# A nanobody against a TfoX/Sxy family regulator

A surface that mixes aromatic rings with arginines poses a double problem: a binder must cover the rings with well-fitted nonpolar groups while leaving the charges paired or in water. The target here, a TfoX/Sxy family transcriptional regulator of competence genes from Pseudomonadota, presents such a surface to a 118-residue nanobody. All structures and binding effects described are computed predictions, not experimental findings.

Target sequence: MSLDTARARALEIAIQLGSLGTITVSRFFGGAALLADGVQFAFVIKGSLYLRVNEESRPAFEALGAAPFSYAGRSKSVTVASYYEAPAEIVDDADELRNWAARSRQAALAALTRKPRPKRQRWG

Starting nanobody: EVQLVESGGRLVRTGGSLRLSCAASGSTDSFFGEGWFRQAPGKEREVVALIIFIDDDTWHADFVKGRFTISRDNAKNTVYLQMNSLKPEDTAVYYCAAYDGLTDVYYWGQGTQVTVSS

Predicted starting complex, target first:
């Protein structure tokens, strides 16, 4: 995996999403994360954009035939149910990309208020 | 429940070597990857090295390339950071972190202090 390639792709997408607020790109394991005002709502791995979903938005992604991010875990396949691949028709249409990214930002914010956070270490 | 525990940090001389360990307790079956991060006094935390568990693909920050190596012992649920040719600017608290994709949770260890003296 090339972090430089994933970062470059994430920066291109971030430019298209400037209307959602301050979009930053940071390191995500194996790729690059996109954050809106410090809240991660997407990531790029191996050239594919994955957008955060919740119970309300997941059916719309599935209706488009999108699949969740998955990988081979230690003993079995792991599905990351909170992130779905954005289909090309969304990524290639600036208005659609913006609309779906806004939904993903909202899903990411909702997840922060629902889940107990892991114990936060101020990196020390 | 998952816990990450770093160990191995200590005082070493410039040019010396040190190996840090990050032992995971609990299930790591669904970890996507693990990494080492560091934070020096007065500085932002920064990523040092990452390992992706699918294929053991590794990444190292430019400021440590050729000197530090991340590795994994699957049987021991332990990830290592081998640090060679240490410099005073490597002085920091070193943290390990892991991402569990099944639960969408990031785990952080408590940190281990590395001090490199002139």
């Amino acid at each position: 995996m090339s972090l430089d390639t994933a970062r470059a792709r994430a920066l291109e997408i971030a430019i298209q999403l400037g209307s959602l607020g301050t979009i930053t790109v940071s390191r995500f394991f194996g790729g690059a994360a996109l954050l809106a005002d410090g809240v991660q709502f997407a990531f790029v791995i191996k050239g594919s954009l994955y957008l955060r979903v919740n119970e309300e938005s997941r059916p719309a992604f599935e209706a488009l035939g999108a699949a969740p991010f998955s990988y081979a875990g230690r003993s079995k396949s792991v599905t990351v149910a909170s992130y779905y691949e954005a289909p090309a028709e969304i990524v290639d249409d600036a208005d659609e990309l913006r609309n779906w990214a806004a939904r993903s930002r909202q899903a990411a914010l909702a997840a922060l208020t629902r889940k107990p956070r892991p114990k936060r270490q101020r990196w020390g | 429940e998952v816990q990450l525990v770093e160990s191995g940090g200590r005082l070493v001389r410039t040019g010396g070597s040190l190996r840090l360990s990050c032992a995971a307790s609990g299930s790591t079956d669904s970890f996507f990857g693990e990494g080492w991060f560091r934070q020096a006094p007065g500085k932002e935390r920064e990523v040092v090295a990452l390992i992706i568990f699918i294929d053991d693909d590794t990444w190292h920050a430019d400021f440590v390339k050729g000197r530090f190596t991340i590795s994994r012992d699957n049987a021991k649920n332990t990830v290592y950071l081998q640090m060679n040719s240490l410099k005073p600017e490597d002085t920091a608290v070193y943290y390990c972190a892991a991402y569990d994709g099944l639960t969408d949770v990031y785990y952080w260890g408590q940190g281990t202090q590395v001090t490199v003296s002139s």

Numbering runs sequentially along each chain, without an antibody scheme. The nanobody's binding loops, CDR1, CDR2 and CDR3, initially gather around the target's Phe28, Phe29, Phe69 and Tyr71, with polar links to its Arg52 and Arg74. Each step makes a mutation in the current lead, the best design so far, and is judged against it.

## Step 1: G101D

Carrying G101D, the modelled complex appears less stable than the starting one. In CDR3, the backbone of Gly101 hydrogen-bonds to target Tyr71, whereas the aspartate variant has no reliable placement. A charged side chain may fit poorly so near the ring, or the loop may need glycine's flexibility. Glycine stays.

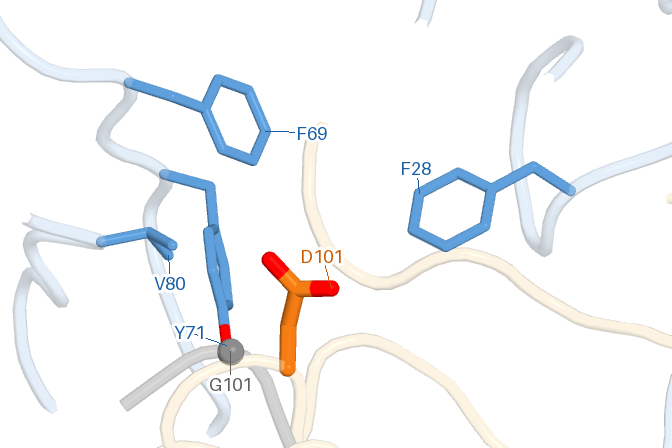
G101D beside target Phe28, Phe69, Tyr71 and Val80, with the old residue gray, the new one orange and the target's residues blue. Dashes in these pictures mark polar contacts in a single prediction; the text counts only contacts that most of the models share.

## Step 2: D29K

With D29K, the predicted association seems to deteriorate. Asp29 in CDR1 bonds backbone to backbone with target Arg74. Lysine brings a positive charge toward that arginine, which may be unfavorable, although the variant's binding geometry is too uncertain to tell. The mutation is dropped.

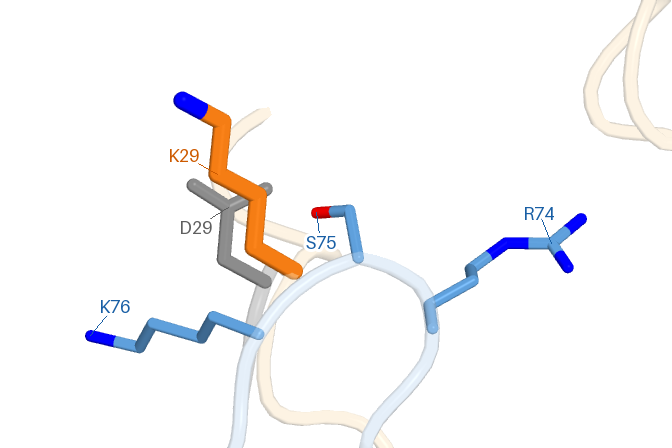
D29K near target Arg74, Ser75 and Lys76.

## Step 3: F32M

Predicted affinity after F32M stands about level with that of the current lead, which is retained. Phe32 in CDR1 lies against target Phe29, Ile45, Phe69 and Tyr71, and methionine, also nonpolar, reaches all but Ile45. The nanobody shifts, losing the bonds from its Asp104 to target Arg52 and Ser82 while gaining contacts with target Ser75 and Trp123. Gains and losses may roughly cancel.

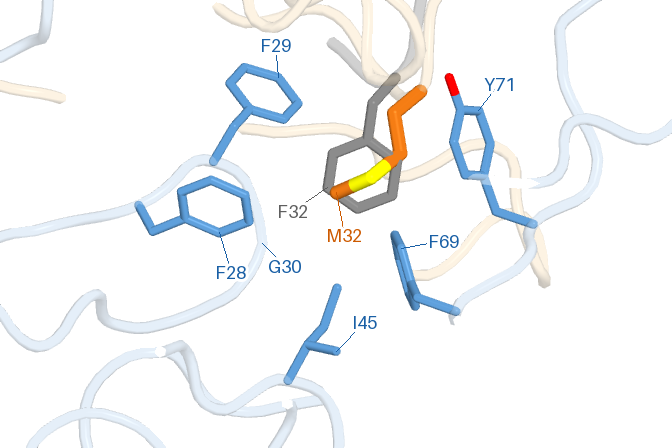
F32M among target Phe29, Ile45, Phe69 and Tyr71.

## Step 4: L102V

The computed effect of L102V is a decrease in binding. Leu102 in CDR3 only grazes target Tyr71, Val78 and Thr79, yet the shorter, branched valine leaves the complex poorly defined. Such light contacts do not explain the loss. Leucine is kept.

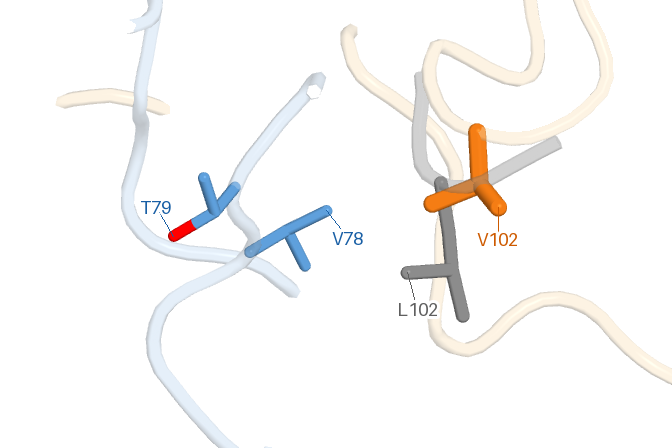
L102V beside target Val78 and Thr79.

## Step 5: D104S

If tested, D104S is expected to come out roughly even with the current lead. Asp104 in CDR3 forms a salt bridge with target Arg52 and a hydrogen bond with Ser82, while serine finds no lasting partner. The nanobody moves, and new contacts, including a salt bridge from its Glu34 to target Arg74, may compensate. The lead keeps aspartate.

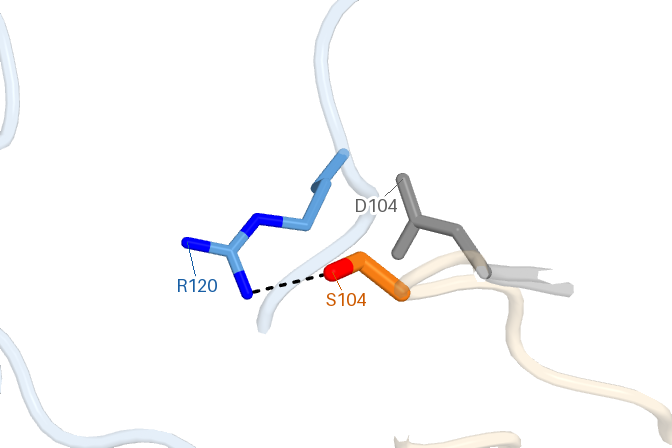
D104S with target Arg120, the old binder superimposed on the new pose.

## Step 6: F32Y

With F32Y, predicted binding improves greatly, and this variant becomes the current lead. Tyrosine meets the same target residues as phenylalanine: Phe29, Ile45, Phe69 and Tyr71. It preserves the aromatic packing and adds a hydroxyl capable of hydrogen bonding, but no such bond is seen at this stage, so its contacts leave the large gain unexplained.

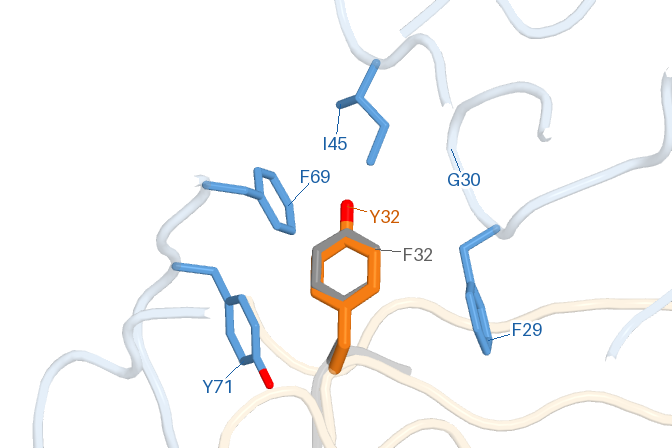
F32Y among target Phe29, Ile45, Phe69 and Tyr71.

## Step 7: L50I

With L50I in place, the computed complex looks less stable than the current lead's. Leu50 in CDR2 now rests against target Arg27, Phe29 and Trp123, of which isoleucine retains only Phe29. The side chains are equal in size, so branching nearer the backbone probably spoils the fit. Leucine remains.

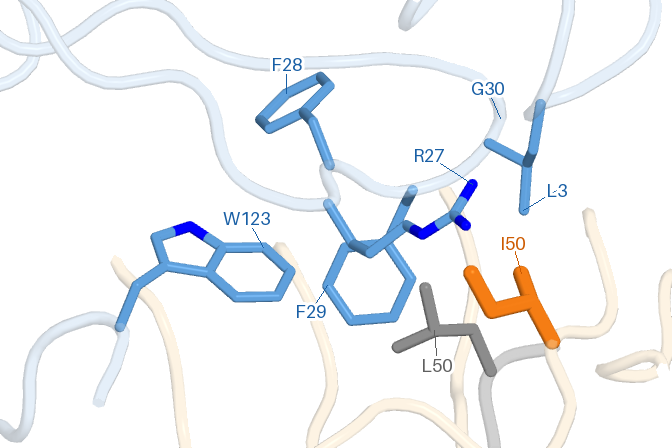
L50I with target Arg27, Phe28, Phe29 and Trp123.

## Step 8: G33N

The modelled association seems to weaken with G33N. Gly33 in CDR1 hardly reaches target Phe29, whereas asparagine presses against it and hydrogen-bonds to its backbone. However, the nanobody's Asp29 stops packing against target Arg74. The new bond may not repay the cost of accommodating and desolvating an amide, and glycine is retained.

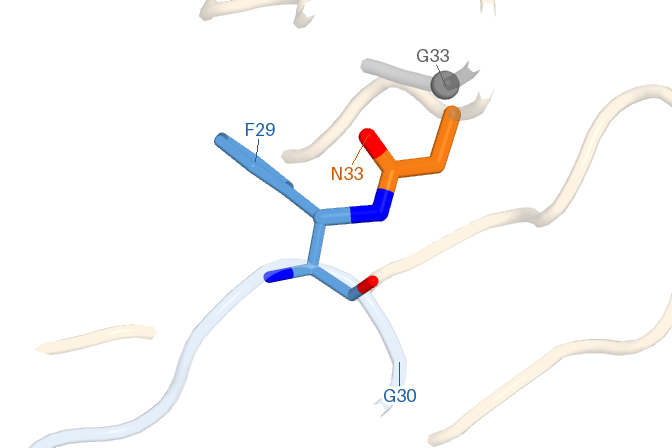
G33N beside target Phe29 and Gly30.

## Step 9: Y99F

Computed affinity after Y99F falls far below that of the current lead. Tyr99 in CDR3 sits against target Phe28 and Phe29, and without its hydroxyl the nanobody cannot be placed reliably. That group appears important, although ring packing does not reveal why. The lead is unchanged.

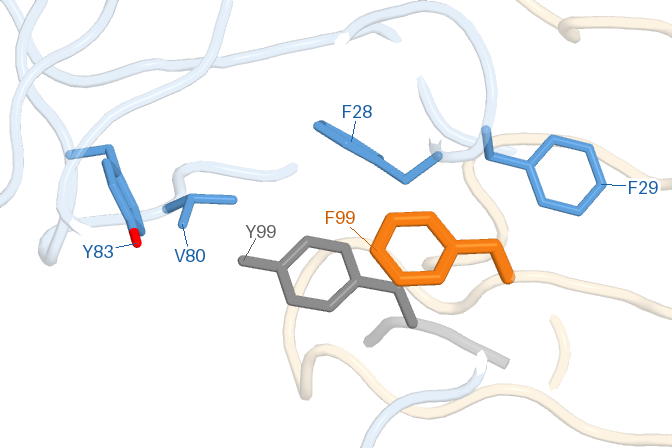
Y99F near target Phe28, Phe29, Val80 and Tyr83.

## Step 10: Y99K

For Y99K, the predicted change is a large decrease in binding, with no well-defined complex. Lysine replaces the ring that meets target Phe28 and Phe29 with a flexible, charged chain. Together with Y99F, this suggests that the position needs both ring and hydroxyl. Tyrosine stays.

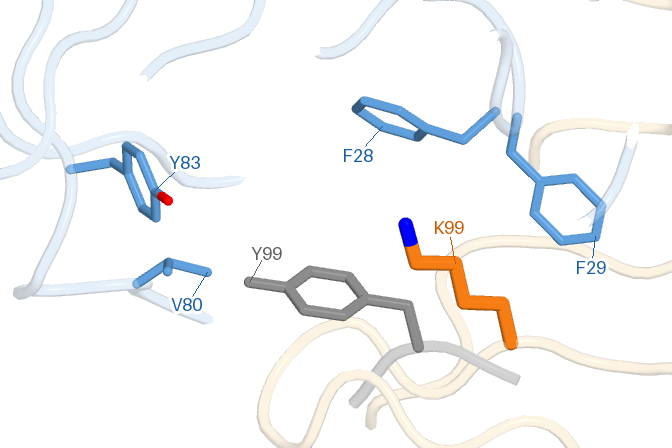
Y99K near target Phe28, Phe29, Val80 and Tyr83.

## Step 11: D29Y

In a test, D29Y is expected to finish far behind the current lead. The nanobody's Asp29 both packs against target Arg74 and bonds to its backbone, while the tyrosine variant's contacts are uncertain. Since lysine also fares poorly, a short, acidic side chain may suit this spot beside the arginine. Aspartate is kept.

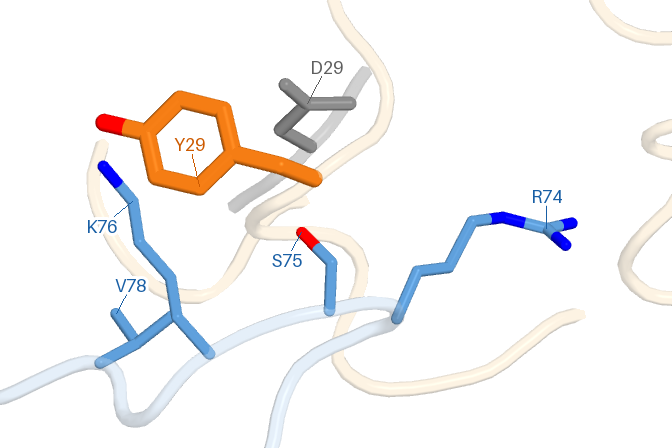
D29Y alongside target Arg74, Ser75, Lys76 and Val78.

## Step 12: V105R

With V105R, modelled binding improves, and the mutation joins F32Y in the current lead. In CDR3, Val105 brushes target Arg120, and arginine touches target Gln121 just as lightly. Elsewhere, the nanobody's Tyr99 gains packing against target Trp123. The benefit may therefore be indirect, through an adjustment of the loop.

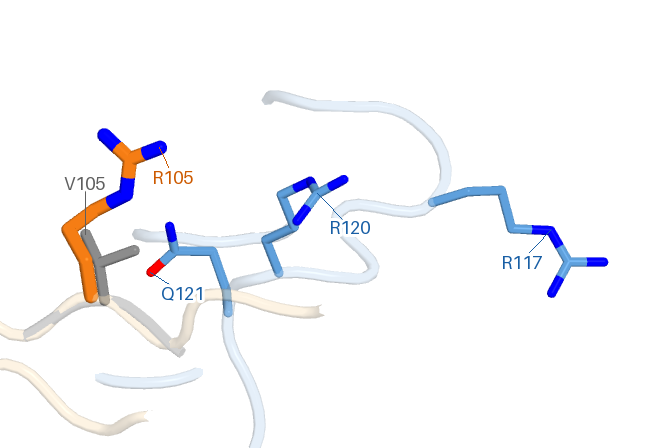
V105R near target Arg117, Arg120 and Gln121.

## Step 13: S30Y

Carrying S30Y, the complex is predicted to be less stable than the current lead's. Ser30 in CDR1 contacts target Val78 and bonds through its backbone to Tyr71. Tyrosine keeps both and adds target Lys76, but the nanobody's Tyr106 leaves target Phe28, and its Arg45 comes near the like-charged target Arg120. These distant costs may outweigh the extra packing. Serine remains.

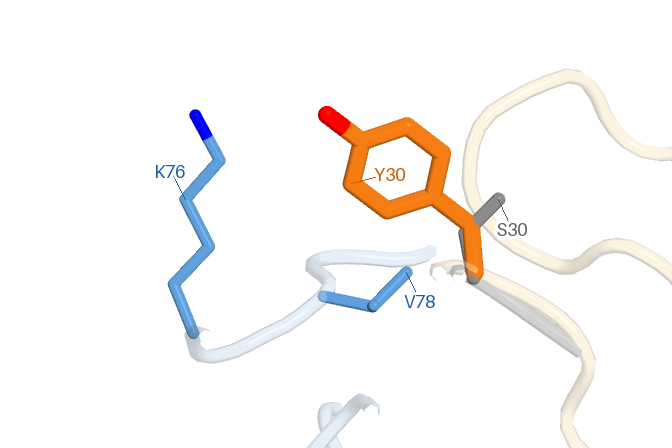
S30Y beside target Lys76 and Val78.

## Step 14: Y106G

With Y106G, the computed association deteriorates sharply. Tyr106 in CDR3 lies against target Phe28, Gln121, Arg122 and Trp123 and hydrogen-bonds to Gln40. Glycine leaves no dependable binding geometry, plausibly because it removes a side chain linking the target's aromatic patch to its C-terminal segment. The mutation is discarded.

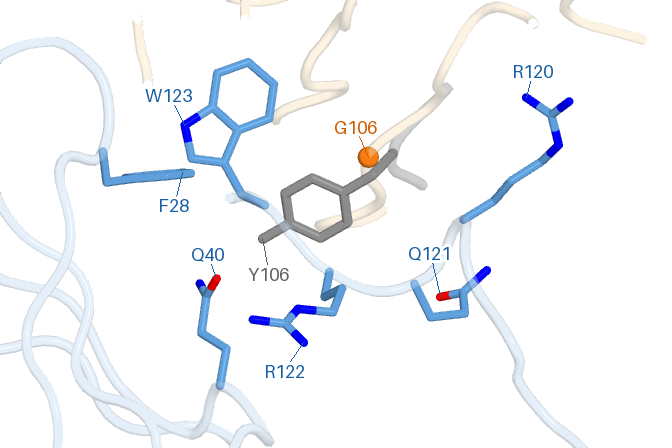
Y106G, superimposed on the earlier design's pose, with target Phe28, Gln40, Gln121, Arg122 and Trp123.

## Step 15: I52L

Predicted affinity after I52L stands above that of the current lead, and the mutation is carried forward. Either side chain at this CDR2 position contacts target Phe29. With leucine, the nanobody's Tyr32 and Leu50 reach target Phe28, and Tyr32 hydrogen-bonds to the backbone of target Phe29. Its Ala97 and Tyr99 lose target Trp123, and its Tyr106 loses Phe28. The altered branching may let neighboring residues settle more favorably overall.

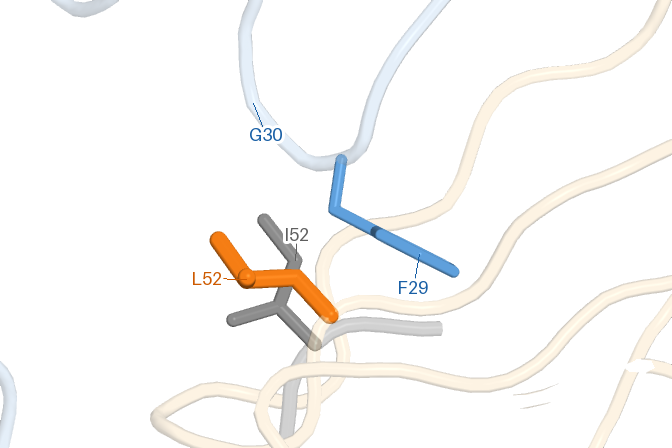
I52L next to target Phe29 and Gly30.

## Step 16: Y106M

The modelled result of Y106M is a decrease in binding. Methionine finds target Phe29 but gives up tyrosine's hydrogen bonds to Gln40 and Gln121 and its packing along Gln121 to Trp123. The nanobody's Tyr32 also loses its newly gained contacts. Nonpolar bulk apparently replaces only part of what tyrosine supplies, so Tyr106 stays.

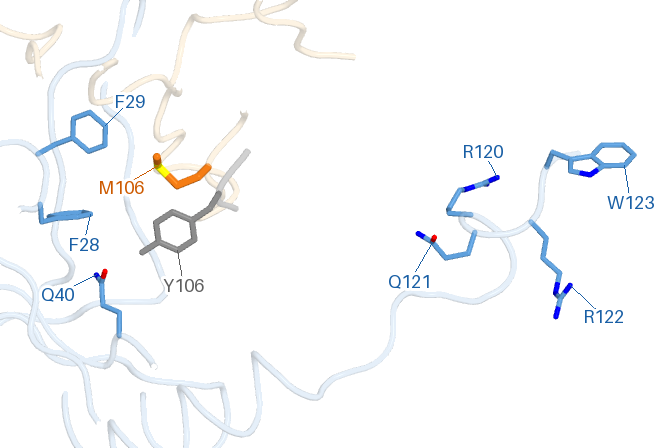
Y106M among target Phe28, Phe29, Gln40, Gln121 and Trp123.

## Step 17: S30R

If S30R is tested, it is predicted to trail the current lead. Arginine preserves serine's contacts with target Tyr71 and Val78 but adds none. Meanwhile the nanobody's Phe37, Leu52 and Asp104 lose target Gly124, Phe29 and Lys115, respectively. As with tyrosine, a large residue here may disturb the wider fit. Serine is retained.

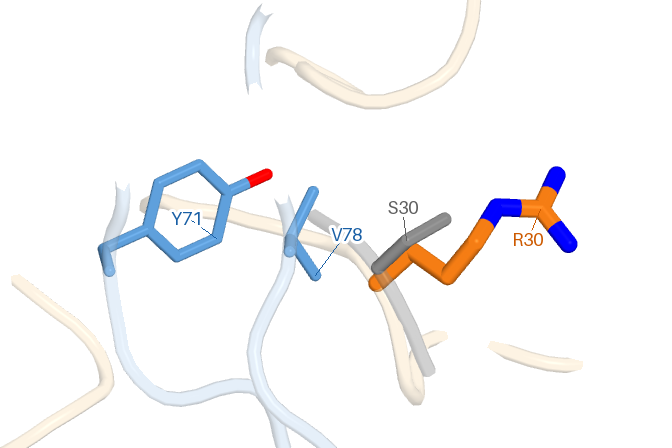
S30R beside target Tyr71 and Val78.

## The design with F32Y, I52L and V105R

The best variant of the series carries F32Y, I52L and V105R, and its predicted binding is far better than that of the start.

Final sequence: EVQLVESGGRLVRTGGSLRLSCAASGSTDSFYGEGWFRQAPGKEREVVALILFIDDDTWHADFVKGRFTISRDNAKNTVYLQMNSLKPEDTAVYYCAAYDGLTDRYYWGQGTQVTVSS

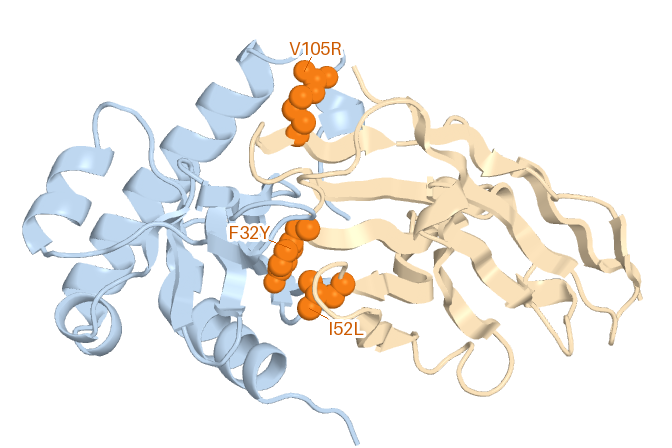
The final complex, with the target pale blue, the nanobody pale orange and side chains that differ from the start as orange spheres.

## What this target wants from a binder

The predictions favor close aromatic and aliphatic packing around target Phe28 and Phe29. The nanobody supplies it with Tyr32 and Tyr99, each strongly preferred to phenylalanine, and Leu50 and Leu52, each preferred to isoleucine. Its Tyr106 engages target Gln40 and the C-terminal segment, which framework residues Phe37 and Trp108 also contact.

Near target Tyr71 and Arg74, the predictions favor small binder residues that bond through their backbones: Asp29, Ser30 and Gly101. The binder's Asp104 pairs with target Arg52, though serine does about as well in the starting design. Leucine at binder position 102 and arginine at 105 are both preferred to valine, despite little direct contact.

The changes to avoid, on these predictions, are larger side chains at binder positions 29, 30, 33 and 101 and the loss of tyrosine at 99 or 106. An added local contact can accompany weaker predicted binding, so each mutation is best judged across the whole interface.